Researcher: How does a small protein grip a surface that mixes greasy side chains with charged ones? This site on a bacterial HIRAN domain-containing protein has hydrophobic strands beside an arginine-bearing helix and loops.

The target is: MPSRKKVILQESPLAGFQYHRGPAIWPFLQLGETLHLKREPSNPHDRYAIAVWFKNEHLGYIPKRENRTLARLLDQGERLEATIIRLLDDDNPWRRIRFQVTWIGERTSEWVS

The starting minibinder, 63 residues long, is: QITIYTFPLKNKGKISIIIIIVYEFRLKKKEPIQIVIFDYDPNDPDYDDNGLKIKKNIFIFDD

Predicted complex (target, then binder):
Amino acid sequence: MPSRKKVILQESPLAGFQYHRGPAIWPFLQLGETLHLKREPSNPHDRYAIAVWFKNEHLGYIPKRENRTLARLLDQGERLEATIIRLLDDDNPWRRIRFQVTWIGERTSEWVS
Amino acid sequence: QITIYTFPLKNKGKISIIIIIVYEFRLKKKEPIQIVIFDYDPNDPDYDDNGLKIKKNIFIFDD
């Protein structure tokens, strides 16, 4: 009887769209697609780096200014998922993809008041 | 309805913690859900003057 709690934690633009595979696969991206978050603790530019992937294609990163809490959750074994909520064919790479990040909680412990 | 999730971590005698507080006040359908995230890490001086961050997010669900 699996029951999972889903809590939306944040909405984020995709960082670094222009430097990865997003431009090449732009026609295949759709609203509501699930993006996968992969921790990069050895990233030399950001120890809290979280890469954003669509299937096997690297799209970019969670913005550095808002990735620390998510990275710490991932490092503790928590599951996070990202979902595309906006696609915009815009010259500004920061505007191209917007996604929401959701914590997928197990049915093990929670407090309710 | 208030739900609290905690994510404590002990590191070399110091405790860091993430607390996610979900406020659901259901008087009508489309009521906003407020998420408050308390992120405390005394070993990380990069973000505030005491290793503390509080982030508040408000989401409106239409279902």

Modeller: The design meets that surface with four strands and an acidic loop. Every structure and binding change here comes from a model's prediction of the interface, rather than from measurement. Mutations are always in the binder, and each variant is built on, and compared with, the best design so far.

Researcher: What do p.Ile2Ser in strand 1 and p.Lys55Asn in strand 4 do?

Modeller: Predicted binding is weaker. Ser2 gains a backbone hydrogen bond with target Ser113, but Asn55 loses lysine's bond to target Gln10. Binder Ile20 also leaves target Leu9, while binder Ile35 meets target Val7. The losses apparently outweigh the gains.

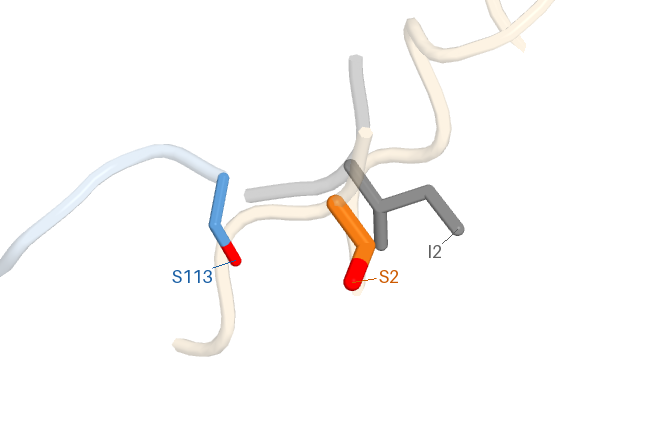
The p.Ile2Ser site beside target Ser113, with the old side chain gray, the new one orange and the target blue. Only one of the repeated predictions is pictured each time, with dashes for its possible hydrogen bonds; some don't hold up in repeat predictions, and the text doesn't count them.

Researcher: And p.Gln1Trp with p.Asp39Gln?

Modeller: Predicted affinity is far lower, and the binder cannot be placed reliably. Gln1 has no lasting contact, whereas Asp39 in strand 3 forms salt bridges with target Arg68 and Arg72 and a hydrogen bond with target Thr69. Removing its charge is the likelier cause.

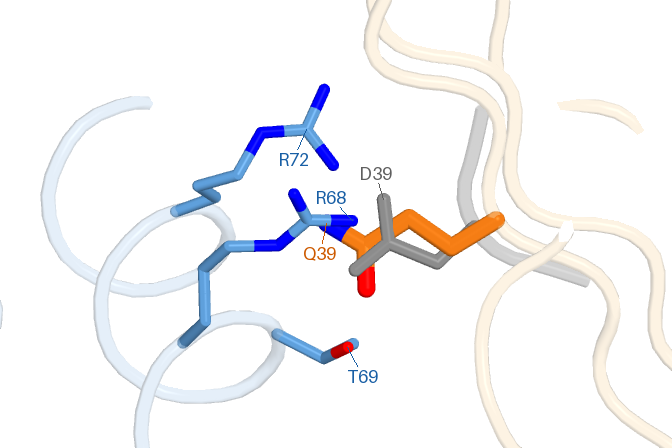
The p.Asp39Gln mutation, overlaid on the earlier pose, with target Arg68, Thr69 and Arg72.

Researcher: What about p.Phe7Gln, p.Leu9Ala, p.Ile18Leu and p.Phe59Leu?

Modeller: The predicted effect is strongly negative, leaving the pose uncertain. Originally, binder Phe7 rests against target Leu73, Glu78 and Trp103, binder Leu9 and Ile18 against the helix, and Phe59 along target residues 8 to 11. Too much packing probably changes at once.

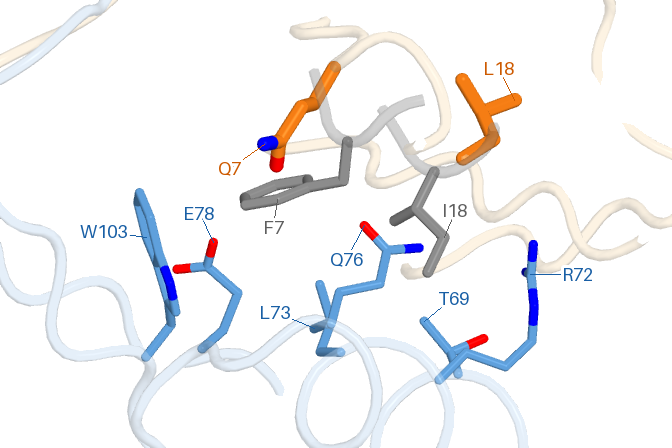
The p.Phe7Gln and p.Ile18Leu mutations, overlaid on the earlier pose, near target Thr69, Arg72, Leu73 and Trp103.

Researcher: How do p.Ile35Trp in strand 3 and p.Gly51Gln in the loop fare?

Modeller: The pair is computed to be highly unfavorable, with no dependable binding geometry. Ile35 only grazes target Val7 and Ile8, as Gly51 does target Arg68. Those contacts explain little, though added bulk or lost glycine flexibility could matter.

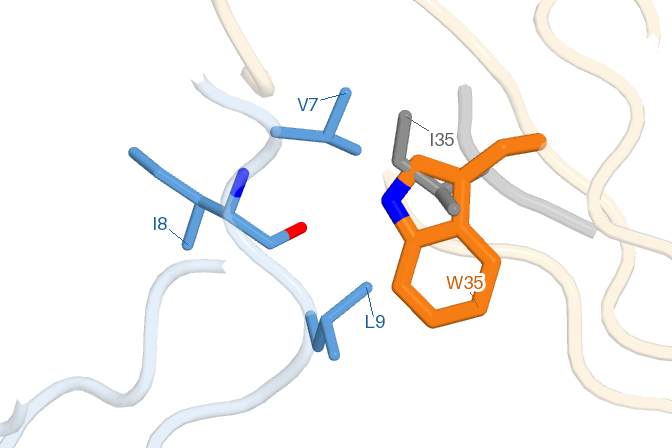
The p.Ile35Trp site with target Val7, Ile8 and Leu9.

Researcher: Suppose the mutations are p.Tyr5Gln, p.Pro8Glu, p.Tyr47His and p.Phe59Thr?

Modeller: Predicted binding is much weaker, and the new contacts are uncertain. Pro8 is peripheral, but Tyr5 in strand 1 covers target Val7 and Trp103, and loop residue Tyr47 leans on target Arg68. Replacing both tyrosines and Phe59 plausibly removes useful hydrophobic surface.

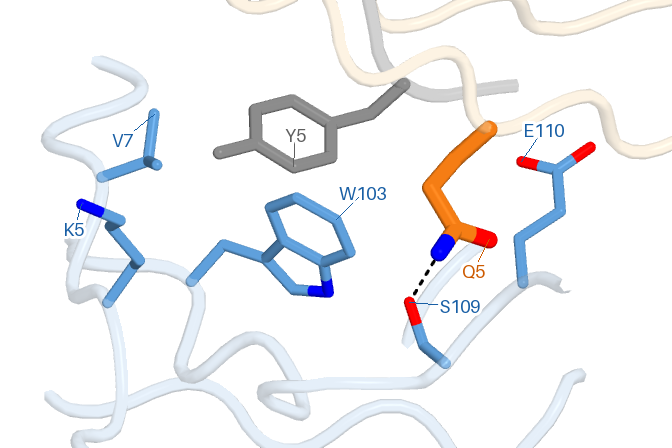
The p.Tyr5Gln site with target Lys5, Val7 and Trp103.

Researcher: What comes of p.Leu9Thr, p.Val22Leu, p.Tyr47Met and p.Phe59Trp?

Modeller: Predicted affinity is lower. Leu22 and Met47 preserve packing with target Val7 and Arg68, respectively, but Thr9 only skims the helix and Trp59 gives up most of phenylalanine's contact. Hydrogen bonds along strand 4 also rearrange, suggesting that the larger ring fits poorly.

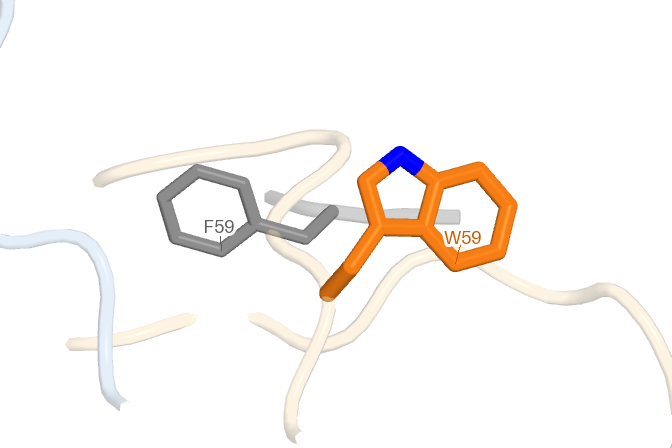
The p.Phe59Trp site, with the old binder overlaid on the new pose and no target residue close enough to draw.

Researcher: And p.Ile4Leu with p.Asn57Ile?

Modeller: Predicted binding is essentially unchanged, so the starting design stays. Leu4 loosens contact with target Trp111. In strand 4, Ile57 trades a hydrogen bond to the backbone of target Leu9 for packing against that residue, and binder Ile35 reaches target Val7. These changes may cancel.

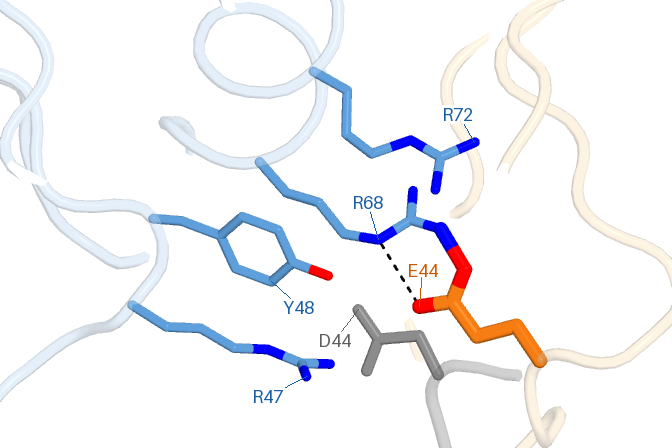
The p.Asp44Glu site with target Arg47, Tyr48, Arg68 and Arg72.

Researcher: And the separate variant with p.Ile2His, p.Ile4Lys, p.Ile18Phe and p.Asp44Glu?

Modeller: The predicted effect is sharply negative, with no trustworthy pose, so the starting design again stays. Ile4 ordinarily lies against target Trp111 and Ile18 against the helix, while loop residue Asp44 pairs with target Arg47 and Arg68. Added charge, bulk or reach could each disturb these contacts.

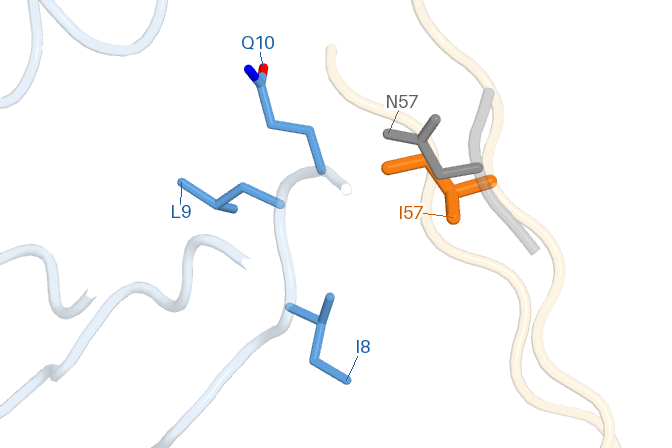
The p.Asn57Ile site of the preceding variant, with target Ile8, Leu9 and Gln10.

Researcher: What happens with p.Gln1Asn, p.Ile4Val, p.Leu9Ile and p.Lys53Tyr?

Modeller: Predicted affinity is higher, and all four carry forward. Binder Ile9 reaches target Arg72 as well as Gln76, while Tyr53 in strand 4 removes a positive charge near target Arg68. Better packing and less repulsion may both help. Neither Asn1 nor Val4 holds a contact, so position 4's packing against target Trp111 seems dispensable.

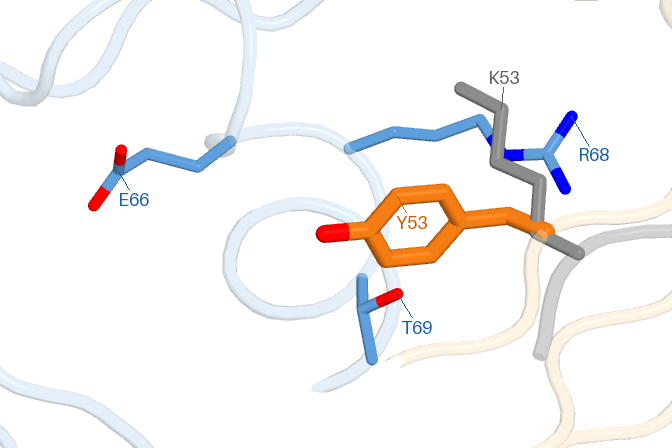
The p.Lys53Tyr site with target Glu66, Arg68 and Thr69.

Researcher: From there, what about p.Ile9Asp and p.Ile35Thr?

Modeller: Predicted binding is far weaker, and the binder's placement is unresolved. Ile35 makes only glancing contact, but Ile9 lies against target Arg72 and Gln76. Aspartate might seem suited to arginine, yet this position may need to cover its hydrocarbon stem instead.

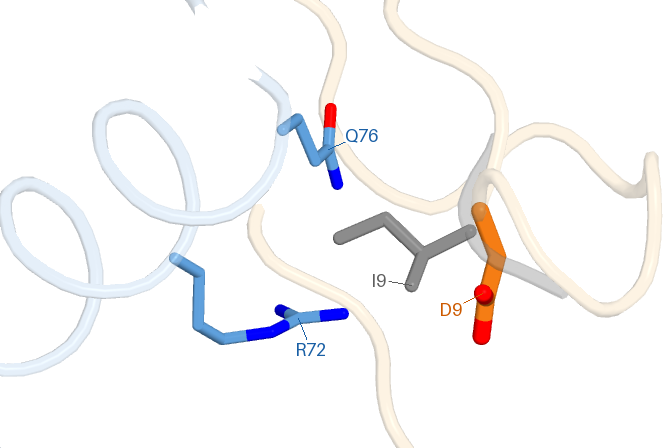
The p.Ile9Asp site with target Arg72 and Gln76.

Researcher: And p.Ile18Met with p.Phe59Ile?

Modeller: This is computed to be very unfavorable, without a reliable pose. Ile18 in strand 2 nestles among target Thr69, Arg72 and Leu73, while Phe59 spans a target strand. Both replacements remain hydrophobic, so shape probably matters at one or both positions.

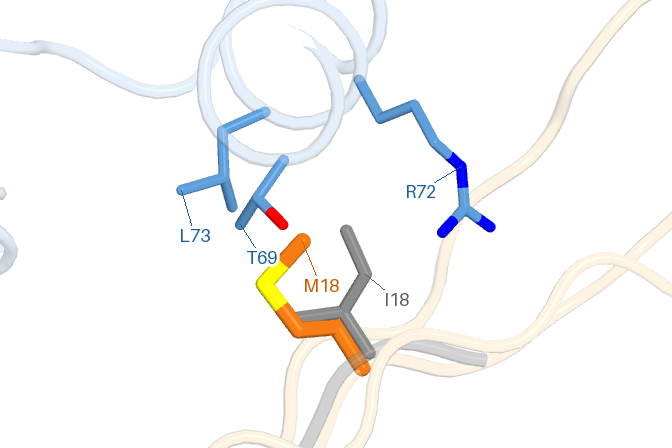
The p.Ile18Met site with target Thr69, Arg72 and Leu73.

Researcher: How about p.Tyr47Lys and p.Phe61Tyr?

Modeller: The predicted effect is about neutral, and neither is kept. Lys47 still rests against target Arg68, Tyr61 in strand 4 only brushes target Ile8, and binder Asp46 loses its salt bridge to target Arg47. These parts of the interface appear tolerant.

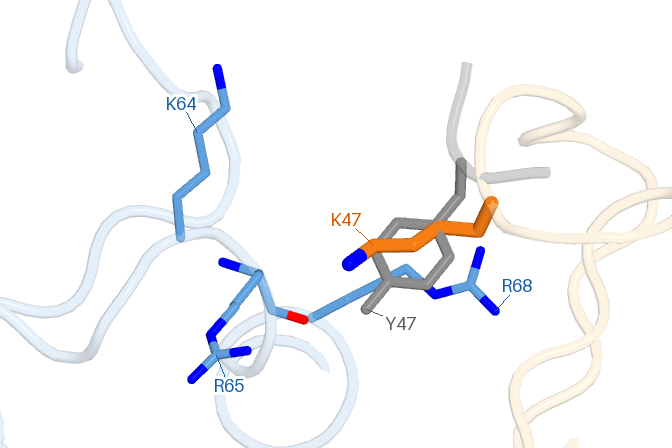
The p.Tyr47Lys site with target Lys64, Arg65 and Arg68.

Researcher: What do p.Tyr5Asn and p.Asp39Glu give?

Modeller: Much lower predicted affinity, with no settled arrangement. Asn5 lacks the ring that covers target Val7 and Trp103. Glu39 keeps the charge, but its extra methylene could misalign the network with target Arg68, Thr69 and Arg72. Either could be responsible.

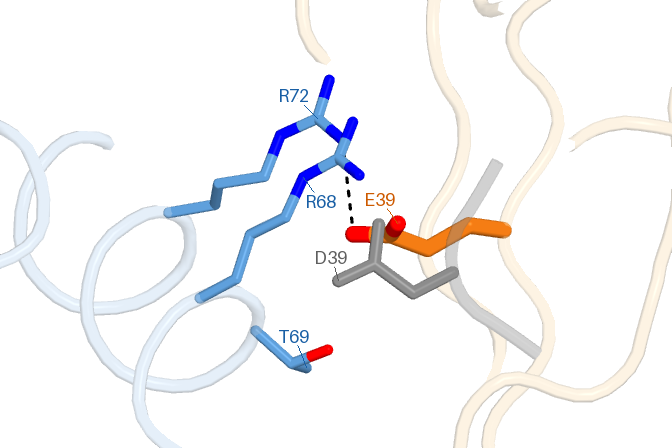
The p.Asp39Glu site with target Arg68, Thr69 and Arg72.

Researcher: And p.Phe7Leu with p.Gly51Leu?

Modeller: The predicted effect is negative. Leu7 exchanges target Leu73 and Trp103 for Gln76 and Trp111, and Leu51 loses the backbone hydrogen bond that glycine now makes to target Arg68. Binder Ile9 also slips off target Arg72. New contacts elsewhere apparently fail to compensate.

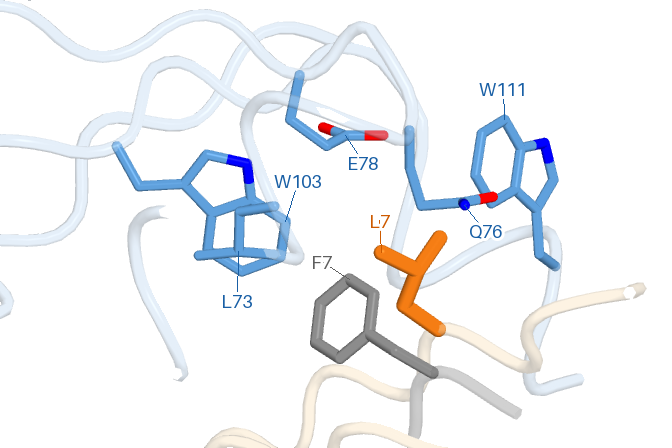
The p.Phe7Leu site with target Leu73, Gln76, Glu78, Trp103 and Trp111.

Researcher: What about p.Pro32Ile and p.Ile35Thr, both in strand 3?

Modeller: Predicted binding is stronger, making this the best design so far. The contacts do not explain why: Ile32 has no stable partner, Thr35 remains marginal, and binder Lys55 loses its bond to target Gln10. Tolerance of Thr35 here does point toward Asp9 as the problem in their earlier pairing.

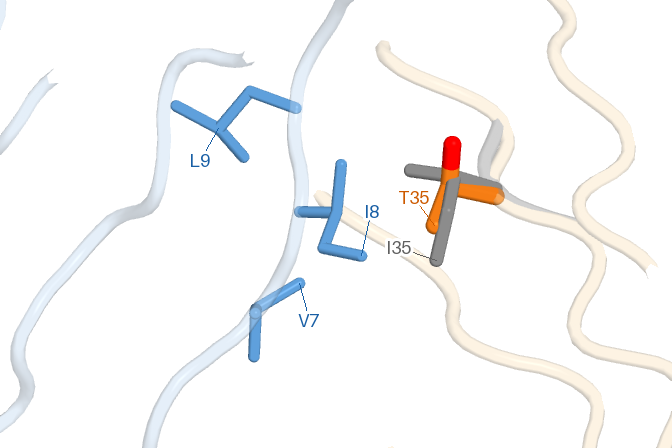
The p.Ile35Thr site with target Val7, Ile8 and Leu9.

Researcher: How do p.Phe7Leu, p.Ile37Asp, p.Tyr40Glu and p.Tyr47Thr fare?

Modeller: They are computed to be strongly unfavorable, and the pose is doubtful. Besides removing three aromatic rings, they put a charge where Ile37 in strand 3 meets target Leu9. Burying a carboxylate there would probably be costly, though its share is unknown.

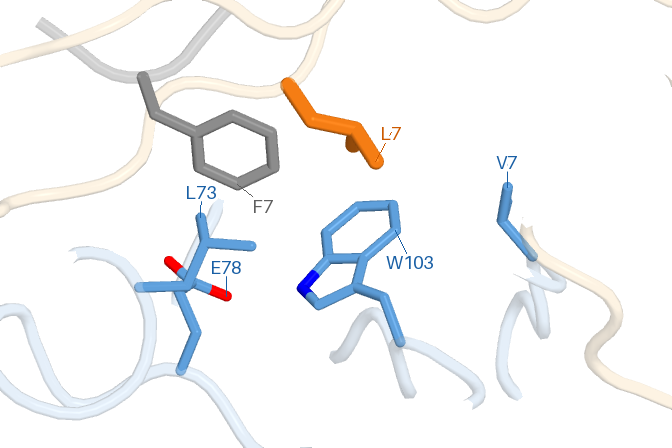
The p.Phe7Leu mutation, overlaid on the earlier pose, with target Val7, Leu73, Glu78 and Trp103.

Researcher: And p.Tyr5Val, p.Phe7Trp, p.Gly51Glu and p.Phe61His?

Modeller: Predicted affinity is far lower. Trp7 keeps phenylalanine's partners and adds a hydrogen bond to target Glu78. However, Val5 loses target Val7, Glu51 loses the bond to target Arg68, His61 has no lasting contact, and binder Ile9 leaves target Arg72. The added bond seems insufficient compensation.

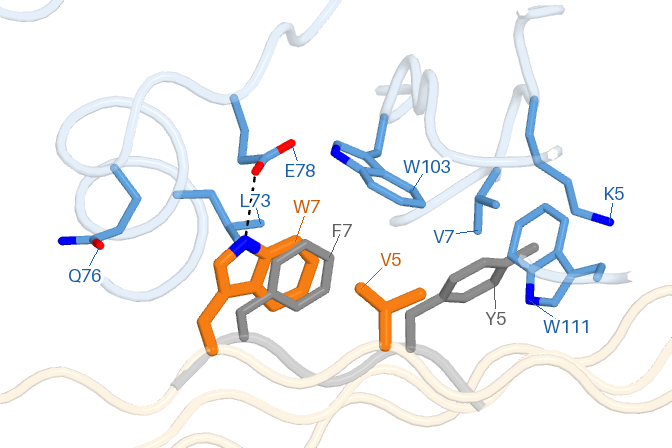
The p.Phe7Trp and p.Tyr5Val sites with target Val7, Leu73, Glu78 and Trp103.

Researcher: What follows from p.Ser16Tyr and p.Phe59Met?

Modeller: Much weaker predicted binding. In strand 2, Tyr16 loses serine's hydrogen bond to target Arg72, and binder Ile18 stops packing against that arginine. Met59 keeps target Ile8 but loses Glu11. Both patches may contribute.

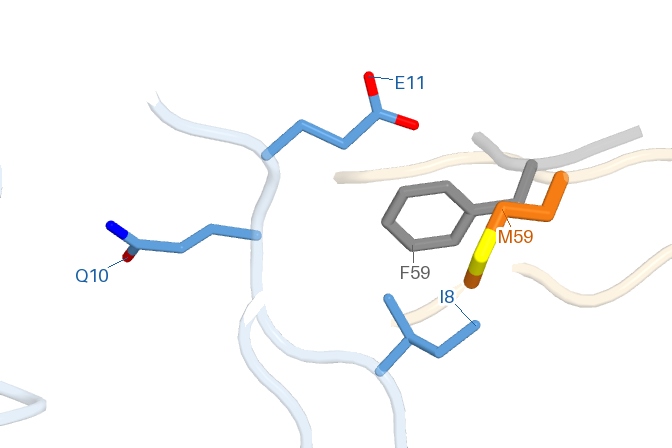
The p.Phe59Met site with target Ile8, Gln10 and Glu11.

Researcher: And p.Pro8Thr in strand 1 with p.Ile17Leu in strand 2?

Modeller: The predicted effect is positive, and both are kept. Thr8, like proline, only grazes target Gln76. Position 17 goes from slight contact to a backbone hydrogen bond with target Arg72, and binder Lys55 settles against target Gln10. Either mutation might adjust how the strands sit.

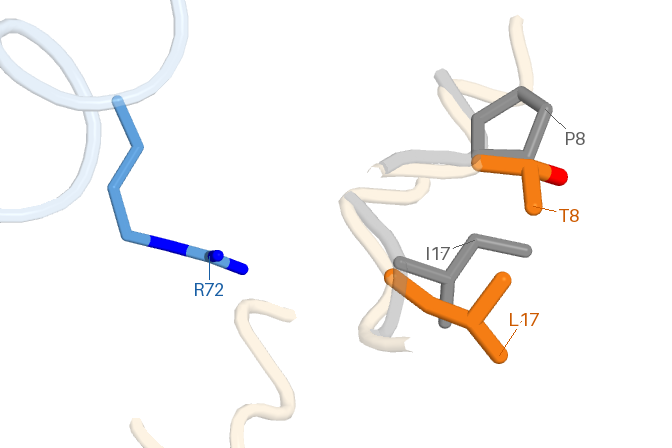
The p.Ile17Leu and p.Pro8Thr sites with target Arg72.

Researcher: Which design is best overall?

Modeller: That one, with a confidently modelled interface and far stronger predicted binding than the start. It carries p.Gln1Asn, p.Ile4Val, p.Pro8Thr, p.Leu9Ile, p.Ile17Leu, p.Pro32Ile, p.Ile35Thr and p.Lys53Tyr.

Its sequence is: NITVYTFTIKNKGKISLIIIIVYEFRLKKKEIIQTVIFDYDPNDPDYDDNGLYIKKNIFIFDD

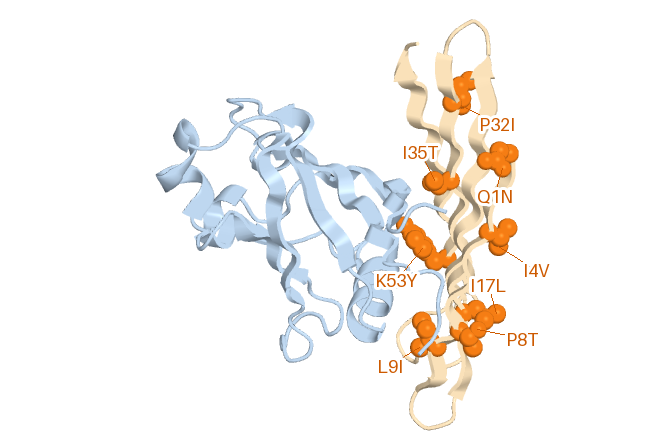
The whole complex, with the target pale blue, the binder pale orange and side chains that differ from the start as orange spheres.

Researcher: So what does this target want from a binder?

Modeller: Because the mutations come in groups, individual preferences are inferences. The predictions favor aromatic Tyr5 and Phe7 over the patch around target Trp103, and Phe59 along target Ile8 and Glu11. They favor branched hydrophobic side chains at binder positions 9 and 18 against the helix, and at 20, 22 and 37 against target Val7 and Leu9.

Around the target's arginines, they favor short acids, with binder Asp39 central and Asp41 and Asp44 alongside. Small Ser16 and Gly51, together with the backbone at binder position 17, supply hydrogen bonds to target Arg68 or Arg72. The predictions argue against a positive charge at binder position 53, acids at packing positions 9 and 37, and assuming that a chemically similar side chain will fit a closely packed site.